# Editing a nanobody against an archaeal Nitrosopumilus output domain-containing protein

Target sequence: MIRYTNNDLLHKALVCLAIETALIEIGKPVYDKVLNDLFEKYHCYLTDCYEHPEYLNEVLRGLYGNSHEVIVKSIKKQLEEFSYKKPVERFLQAISQ

Starting nanobody, numbered sequentially along the chain like the target: DVQLVESGGGLVQPGGSLRLSCAASGDKGIPNLMGWYRQAPGKQRELVATITSMLDEVYADSVKGRFTISRDNAKNTVYLQMNSLRPEDTAVYYCNALRRDENGRWRDYWGQGTLVTVSS

Predicted structure:
Amino acid sequence: MIRYTNNDLLHKALVCLAIETALIEIGKPVYDKVLNDLFEKYHCYLTDCYEHPEYLNEVLRGLYGNSHEVIVKSIKKQLEEFSYKKPVERFLQAISQ
Amino acid sequence: DVQLVESGGGLVQPGGSLRLSCAASGDKGIPNLMGWYRQAPGKQRELVATITSMLDEVYADSVKGRFTISRDNAKNTVYLQMNSLRPEDTAVYYCNALRRDENGRWRDYWGQGTLVTVSS
């Protein structure tokens, strides 16, 4: 079970930072609502969205419909410097669906 | 432009506890991400735990349930409570901070490290 590296853990932390930064830039109420819905629906936290980008995508779509794309674009902007890393690229692709 | 000062390292027996502190100072705002790395002799530096300014926590699997990261944004200080310590936790522990610069780019900063030794 030594598939995980500290590099992967760093990517998880950076993704979490990107999501919260994007949400807070819109507003604290948006941040709070997304966290609440993730916990209520999936019993998870923002840090779990790295491994489960579909949870984040479903919560954003459910709350904001087509407007969720603005949030996705903001997250992409926050991760722009790291998007050349394969795990970050995969995360960004998954939330873009 | 961010200075990090670690404290709290020392010698402890297996099963013991230590609390590390890292005070961030500088002429800029609160770092967006702070955390702890460790480096054991002959090994690469590895991430132990991180915490955002919104208090979201990430842990390495090897420390989950034993270590707790916390942050006091008013004091610009991050803590690592280390419980149920094992010999494998012996390492130099480094504080790290990630901050956005004036151009919107991420920059990281490192402390000098504090030694933790877990031995009988």

Every structure here, and every gain, loss or tie in rank, is computed rather than measured.

## 1. T52→H/D56→V

With the starting nanobody as the template, what follows from T52→H/D56→V in CDR2?

Result: The variant ranks lower. The binder's H52 keeps the threonine's hydrogen bond to target E20 and adds bonds to the backbone of A13 and L17. However, D56 packs against target C16 and hydrogen-bonds to Y31, whereas V56 only grazes the surface. Losing that polar contact may outweigh the relief of removing a negative charge near E20, though the bulkier histidine could also be responsible.

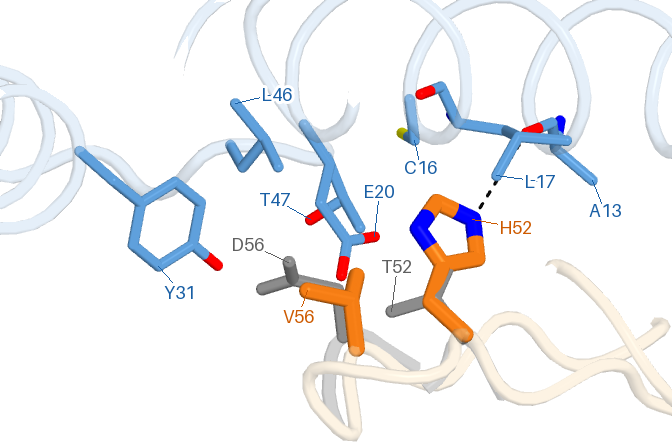
T52→H/D56→V beside target A13, C16, L17, E20 and Y31, with old side chains in gray, new ones in orange and target residues in blue. Only one of the repeated predictions is pictured each time, with dashes for its possible hydrogen bonds; the text counts only contacts that most of the models share.

## 2. L98→F/R100→F

How does the design fare with two phenylalanines in CDR3, L98→F/R100→F?

Result: Its rank is about the same, and the template stays. L98 only brushes target L14 and L17, while F98 packs against I2, Y4 and L10. At position 100, the arginine's hydrogen bond to target Q78 gives way to packing on that residue. The new packing and the lost bond may offset each other.

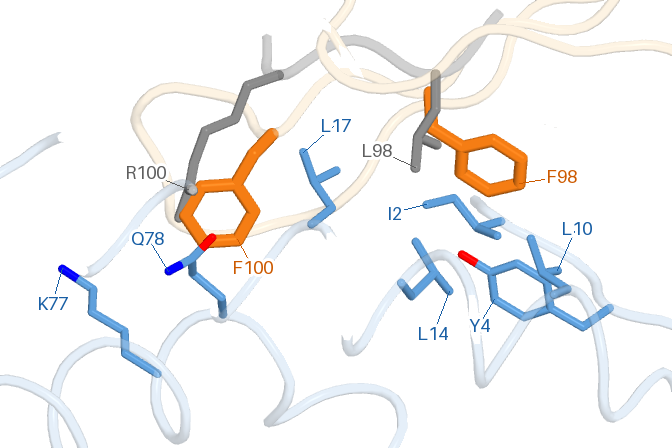
L98→F/R100→F with target I2, Y4, L10, L14, L17 and Q78.

## 3. L33→F/E57→D

What happens when L33→F/E57→D enlarges a CDR1 side chain and shortens one in CDR2?

Result: The ranking hardly moves, so neither edit is kept. F33 packs against target A13 and L17, which the leucine barely reaches, but neighboring binder residue N32 loses its packing on L17. This looks like an exchange of contacts with little net gain. Position 57 remains acidic and only skims target T47.

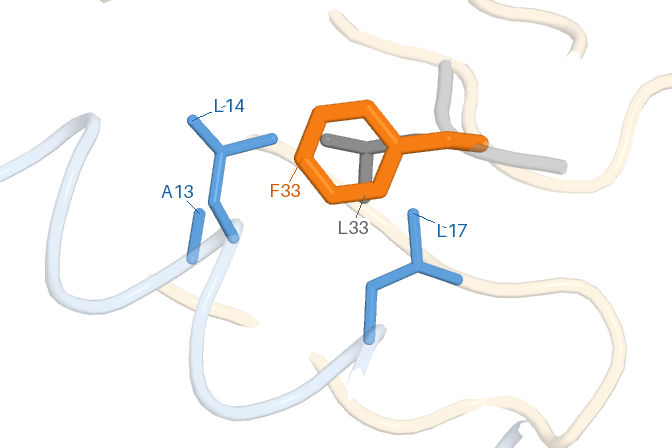
L33→F with target A13, L14 and L17.

## 4. S53→E/W106→R

Where does the variant land with new charges in CDR2 and CDR3, S53→E/W106→R?

Result: It ranks roughly level with the template, which is retained. E53, like the serine, has little contact with target E20. R106 loses the tryptophan's packing on target L17 but still lies against F82 and keeps the backbone hydrogen bond to E81. Elsewhere, binder R100 gains a salt bridge to E81, and L47 and M54 gain backbone hydrogen bonds, which may compensate.

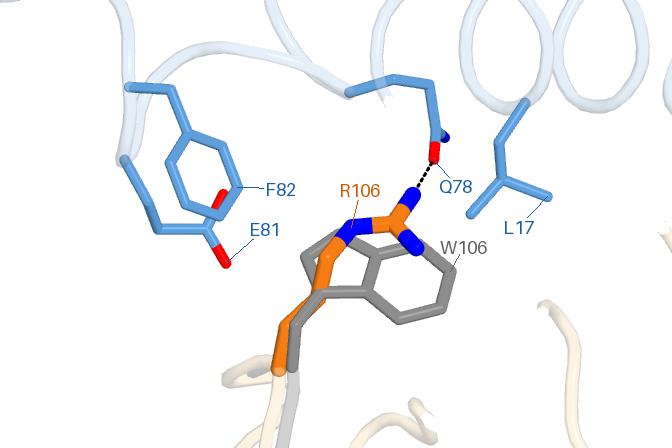
W106→R with target L17, Q78, E81 and F82.

## 5. M54→I/V58→L

Does exchanging hydrophobic residues in CDR2, M54→I/V58→L, alter the ranking?

Result: There is no real change, and the template stands. M54 stretches across target E20, I24, K28 and Y31, while the shorter, branched isoleucine reaches only E20 and Y31. L58 covers the same patch as the valine: target L9, K12, A13 and T47. Both sites appear to accept some variation in nonpolar shape.

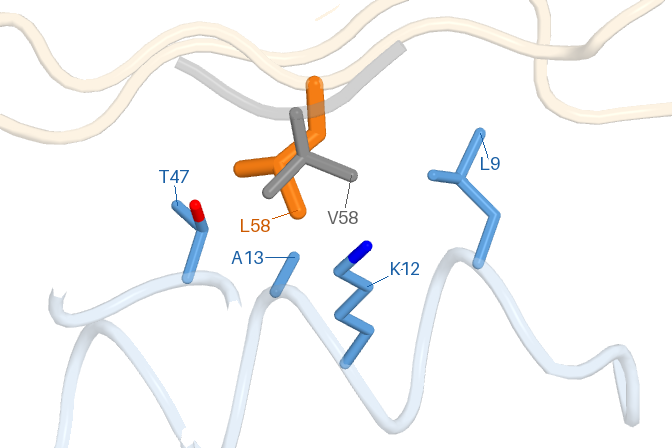
V58→L with target L9, K12, A13 and T47.

## 6. S53→L/D108→V

What comes of S53→L/D108→V, which makes a CDR2 and a CDR3 position hydrophobic?

Result: This variant ranks higher and becomes the template. L53 barely meets target E20, and position 108 has no lasting target contact as either aspartate or valine. Elsewhere, binder M54 gains a backbone hydrogen bond to E20 and W106 packs on E81, while N32 and T52 lose their packing on L17. Both gains also occur in variants that rank no higher, so the contacts leave the improvement unexplained.

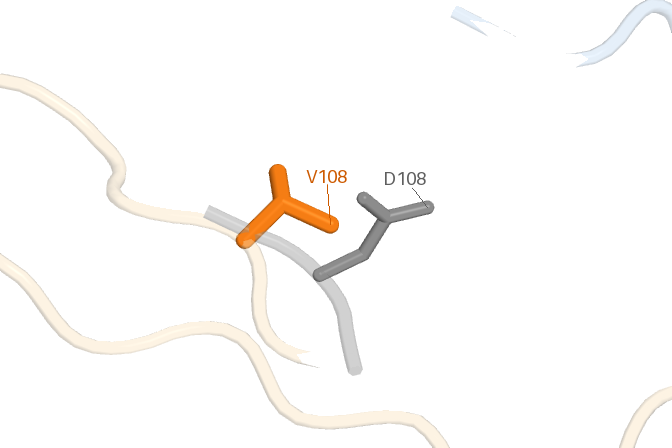
D108→V, with no target residue near enough to be drawn.

## 7. M54→R/W106→L

How does the new template respond to M54→R/W106→L, in CDR2 and CDR3?

Result: The variant ranks far lower and is dropped. No reliable binding pose is predicted, so only the old contacts can guide us. M54 lies across target E20, I24, K28 and Y31, while W106 packs on L17, E81 and F82 and hydrogen-bonds to the Q78 backbone. Arginine at 54 may be repelled by K28, and leucine at 106 cannot donate a side-chain hydrogen bond, as tryptophan and arginine can. Either edit, or both, could account for the fall.

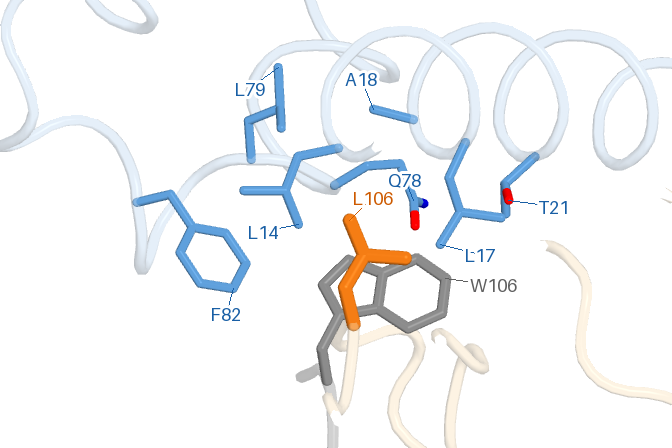
W106→L with target L14, L17, T21, Q78 and F82.

## 8. E57→I

What does the single CDR2 edit E57→I do?

Result: The design ranks higher, and I57 is carried forward. Both side chains barely reach target T47, so direct contacts do not explain the gain. Since aspartate here, in variant 3, brings no benefit, removing the negative charge may matter. Isoleucine also favors extended backbone conformations and might steady this part of the binder.

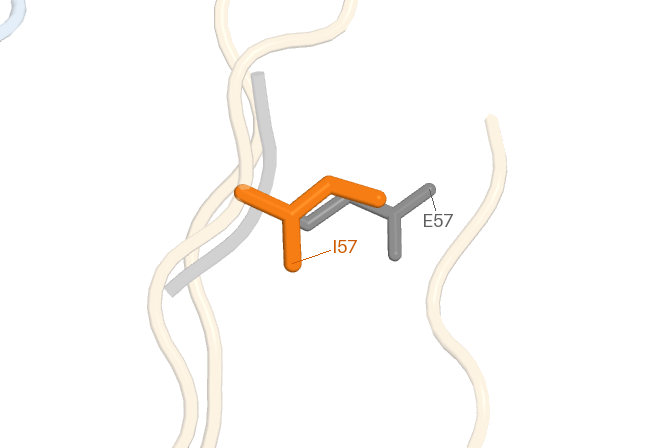
E57→I, with no target residue close enough to appear.

## 9. D56→N/G104→Y

How does D56→N/G104→Y, an amide in CDR2 and an aromatic ring in CDR3, compare with the template?

Result: It ranks far higher, and both edits enter the template. N56 keeps the aspartate's packing on target C16 and L46 and its hydrogen bond to Y31. Where D56 puts a like charge next to target E20, the neutral amide forms a hydrogen bond with it.

Y104 packs against target K77, where glycine makes no steady contact. Binder R100 gains a hydrogen bond to the K77 backbone and loses a salt bridge to E25, and L47 loses its packing on L10. Both edits plausibly help, but this variant cannot apportion the credit.

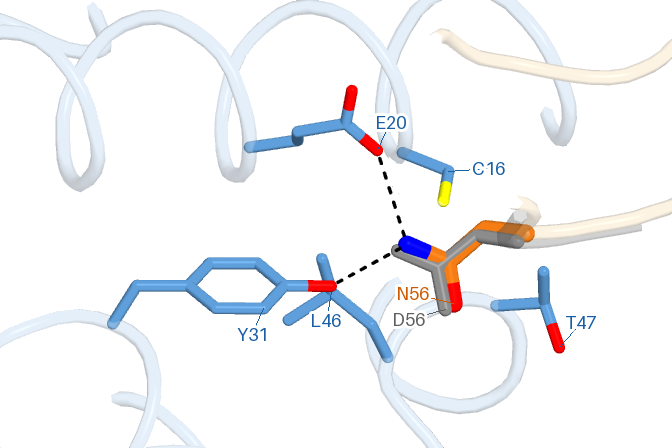
D56→N with target C16, E20, Y31, L46 and T47.

## 10. M54→K/N56→K

What is the effect of two lysines in CDR2, M54→K/N56→K?

Result: The rank is far lower, so the template is unchanged. Lysines might seem natural partners for target E20, yet both barely touch it. The methionine's packing across I24, K28 and Y31 is lost, as are the asparagine's hydrogen bonds to E20 and Y31. Together with variant 7, this suggests that position 54 is poorly suited to positive charge, although neither variant tests it alone.

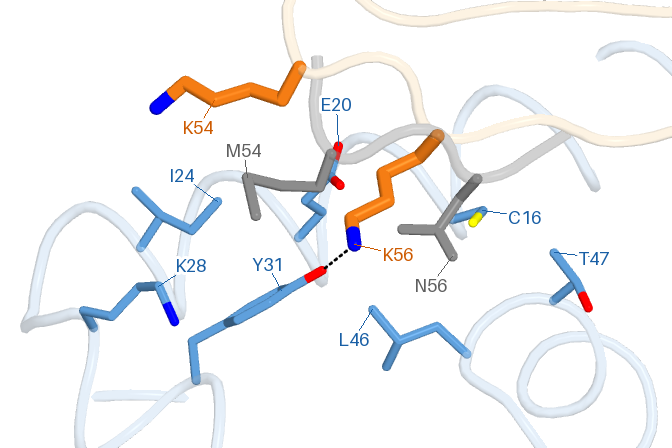
M54→K/N56→K with target C16, E20, I24, K28, Y31 and L46.

## 11. N56→G

What happens when N56→G removes a CDR2 side chain altogether?

Result: The variant ranks lower, and N56 stays. Glycine gives up the hydrogen bonds to target E20 and Y31 and the packing on C16 and L46. Binder L47 regains contact with L10, evidently without making up the difference. This single edit shows that asparagine contributes in the model, probably through well-placed hydrogen bonds that valine and lysine also fail to supply.

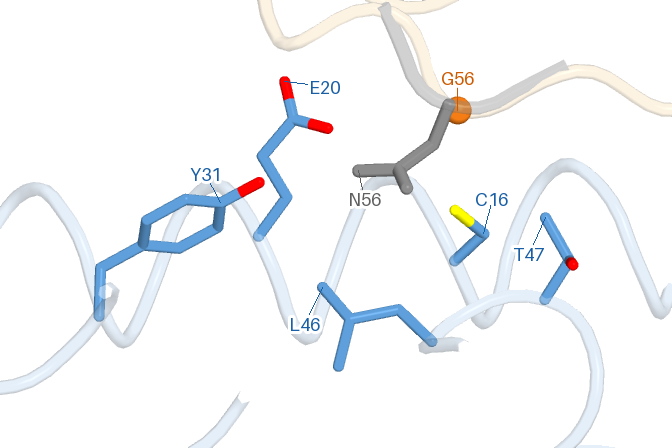
N56→G with target C16, E20, Y31, L46 and T47.

## 12. N32→D/R105→G

Where does N32→D/R105→G, in CDR1 and CDR3, leave the design?

Result: It ranks lower than the template and is set aside. D32 packs on target L17, which the asparagine only brushes, but this puts a charge against a nonpolar side chain. G105 loses the arginine's packing on target E81, and binder R100 loses its bond to the K77 backbone. New packing by binder L47 and W110 accompanies these losses. The misplaced charge or a looser CDR3 could explain the drop.

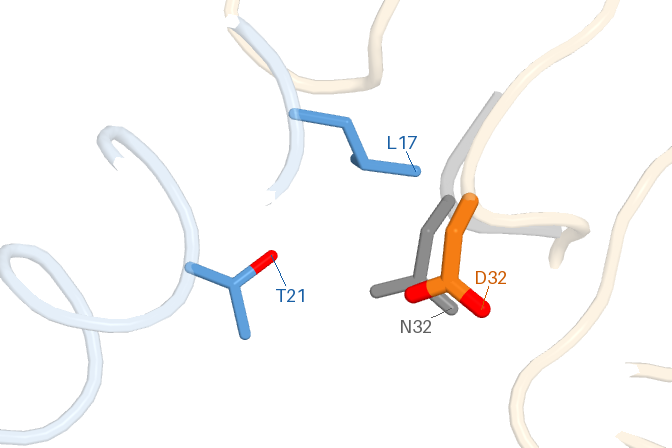
N32→D with target L17 and T21.

## 13. N32→F/T52→R

How do larger side chains in CDR1 and CDR2, N32→F/T52→R, affect the outcome?

Result: The variant ranks far lower and is not kept. The prediction yields no trustworthy pose. In the template, N32 lightly touches target L17 and T21, while T52 packs against E20 and hydrogen-bonds to it. Crowding is a possible cause, consistent with the lower rank of variant 1, which also enlarges position 52. The phenylalanine may contribute too.

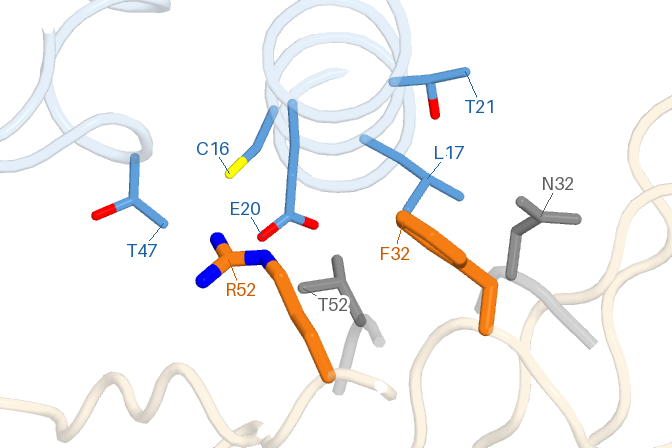
N32→F/T52→R with target C16, L17, E20, T21 and T47.

## 14. I57→V

Does trimming a CDR2 side chain with I57→V make a difference?

Result: The two designs rank about equally, and I57 remains. Valine, like isoleucine, only skims target T47, while binder L47 picks up packing on L10. Both residues are uncharged and beta-branched, which supports the idea that these properties matter more here than reach toward the target.

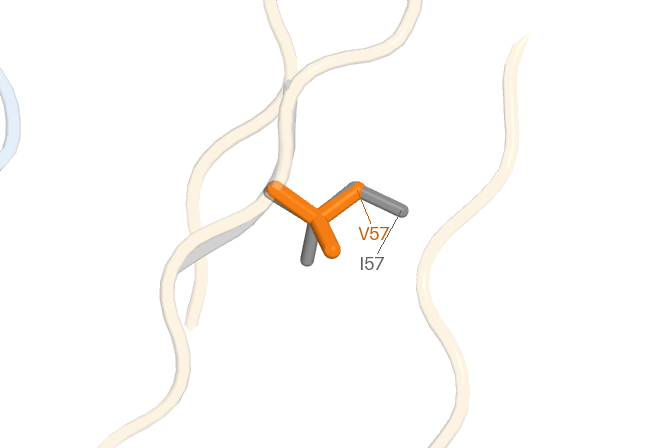
I57→V, with no target residue within drawing distance.

## 15. Y59→W

What follows from a larger aromatic ring in CDR2, Y59→W?

Result: The rank is essentially unchanged, so tyrosine is retained. Both rings make only glancing contact with target L9. Position 59 seems to sit at the rim, where extra bulk finds nothing more to pack against.

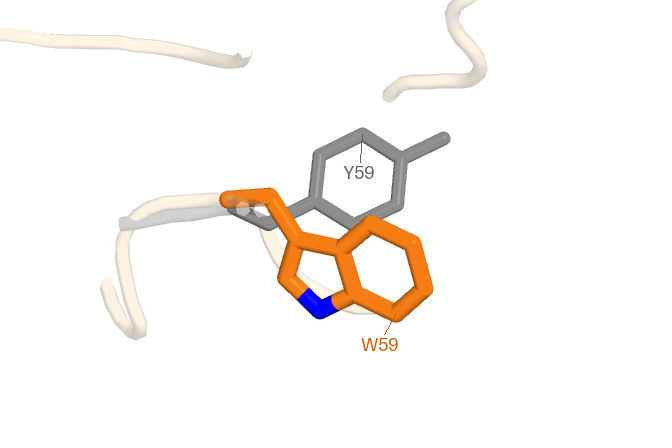
Y59→W, shown without target residues because none is close enough.

## 16. Y59→F/R105→K

How does the conservative pair Y59→F/R105→K, in CDR2 and CDR3, fare?

Result: It comes out about even, and the template holds. F59 still only grazes target L9, so the tyrosine hydroxyl appears dispensable. K105 packs on target E81 as arginine does. Set beside the glycine of variant 12, this suggests that a long, basic side chain suits the position.

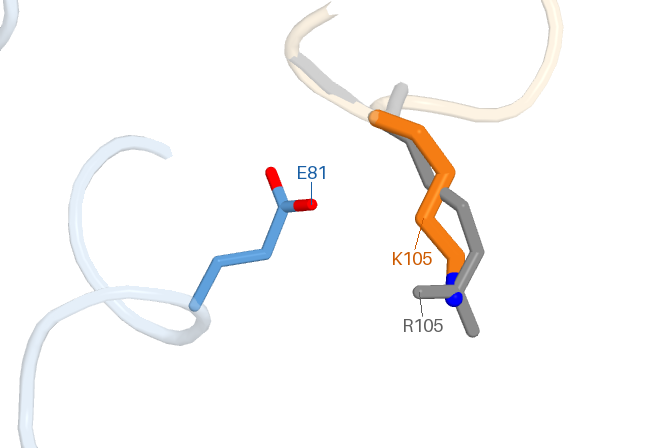
R105→K with target E81.

## What this target wants from a binder

The best design is variant 9, which carries S53→L/D56→N/E57→I/G104→Y/D108→V. It ranks far higher than the start, and its interface is predicted with confidence.

Final sequence: DVQLVESGGGLVQPGGSLRLSCAASGDKGIPNLMGWYRQAPGKQRELVATITLMLNIVYADSVKGRFTISRDNAKNTVYLQMNSLRPEDTAVYYCNALRRDENYRWRVYWGQGTLVTVSS

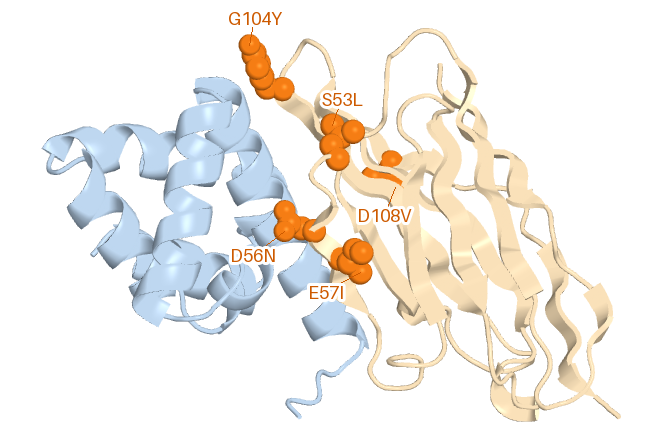
The final complex, with the target in pale blue, the binder in pale orange and the side chains that differ from the start as orange spheres.

The predictions favor a CDR2 that surrounds target E20 with neutral hydrogen-bonding groups: a small threonine at 52, the backbone of 53 and 54, and asparagine at 56, which also bonds to Y31. Nonpolar side chains suit 54, where methionine spans I24, K28 and Y31, and 58, which covers L9, K12 and A13. Binder L33, L47, T50 and L98 add packing along target L9, A13 and L17.

In CDR3, the favored arrangement has R100 bonding to target K77 and Q78, Y104 against K77, a long basic residue at 105 against E81, and W106 across L17, T21 and F82. Outside the main contacts, the predictions prefer isoleucine or valine to glutamate at 57 and favor L53 and V108 as a pair, while any of the aromatics tried serves at 59.

They argue against removing the side chain at 56 and, on evidence from paired edits, against bulk at 52, positive charge at 54 or 56, aspartate or phenylalanine at 32, glycine at 105 and leucine at 106. Around E20, predicted binding appears to depend more on fit and well-placed hydrogen bonds than on supplying an opposite charge.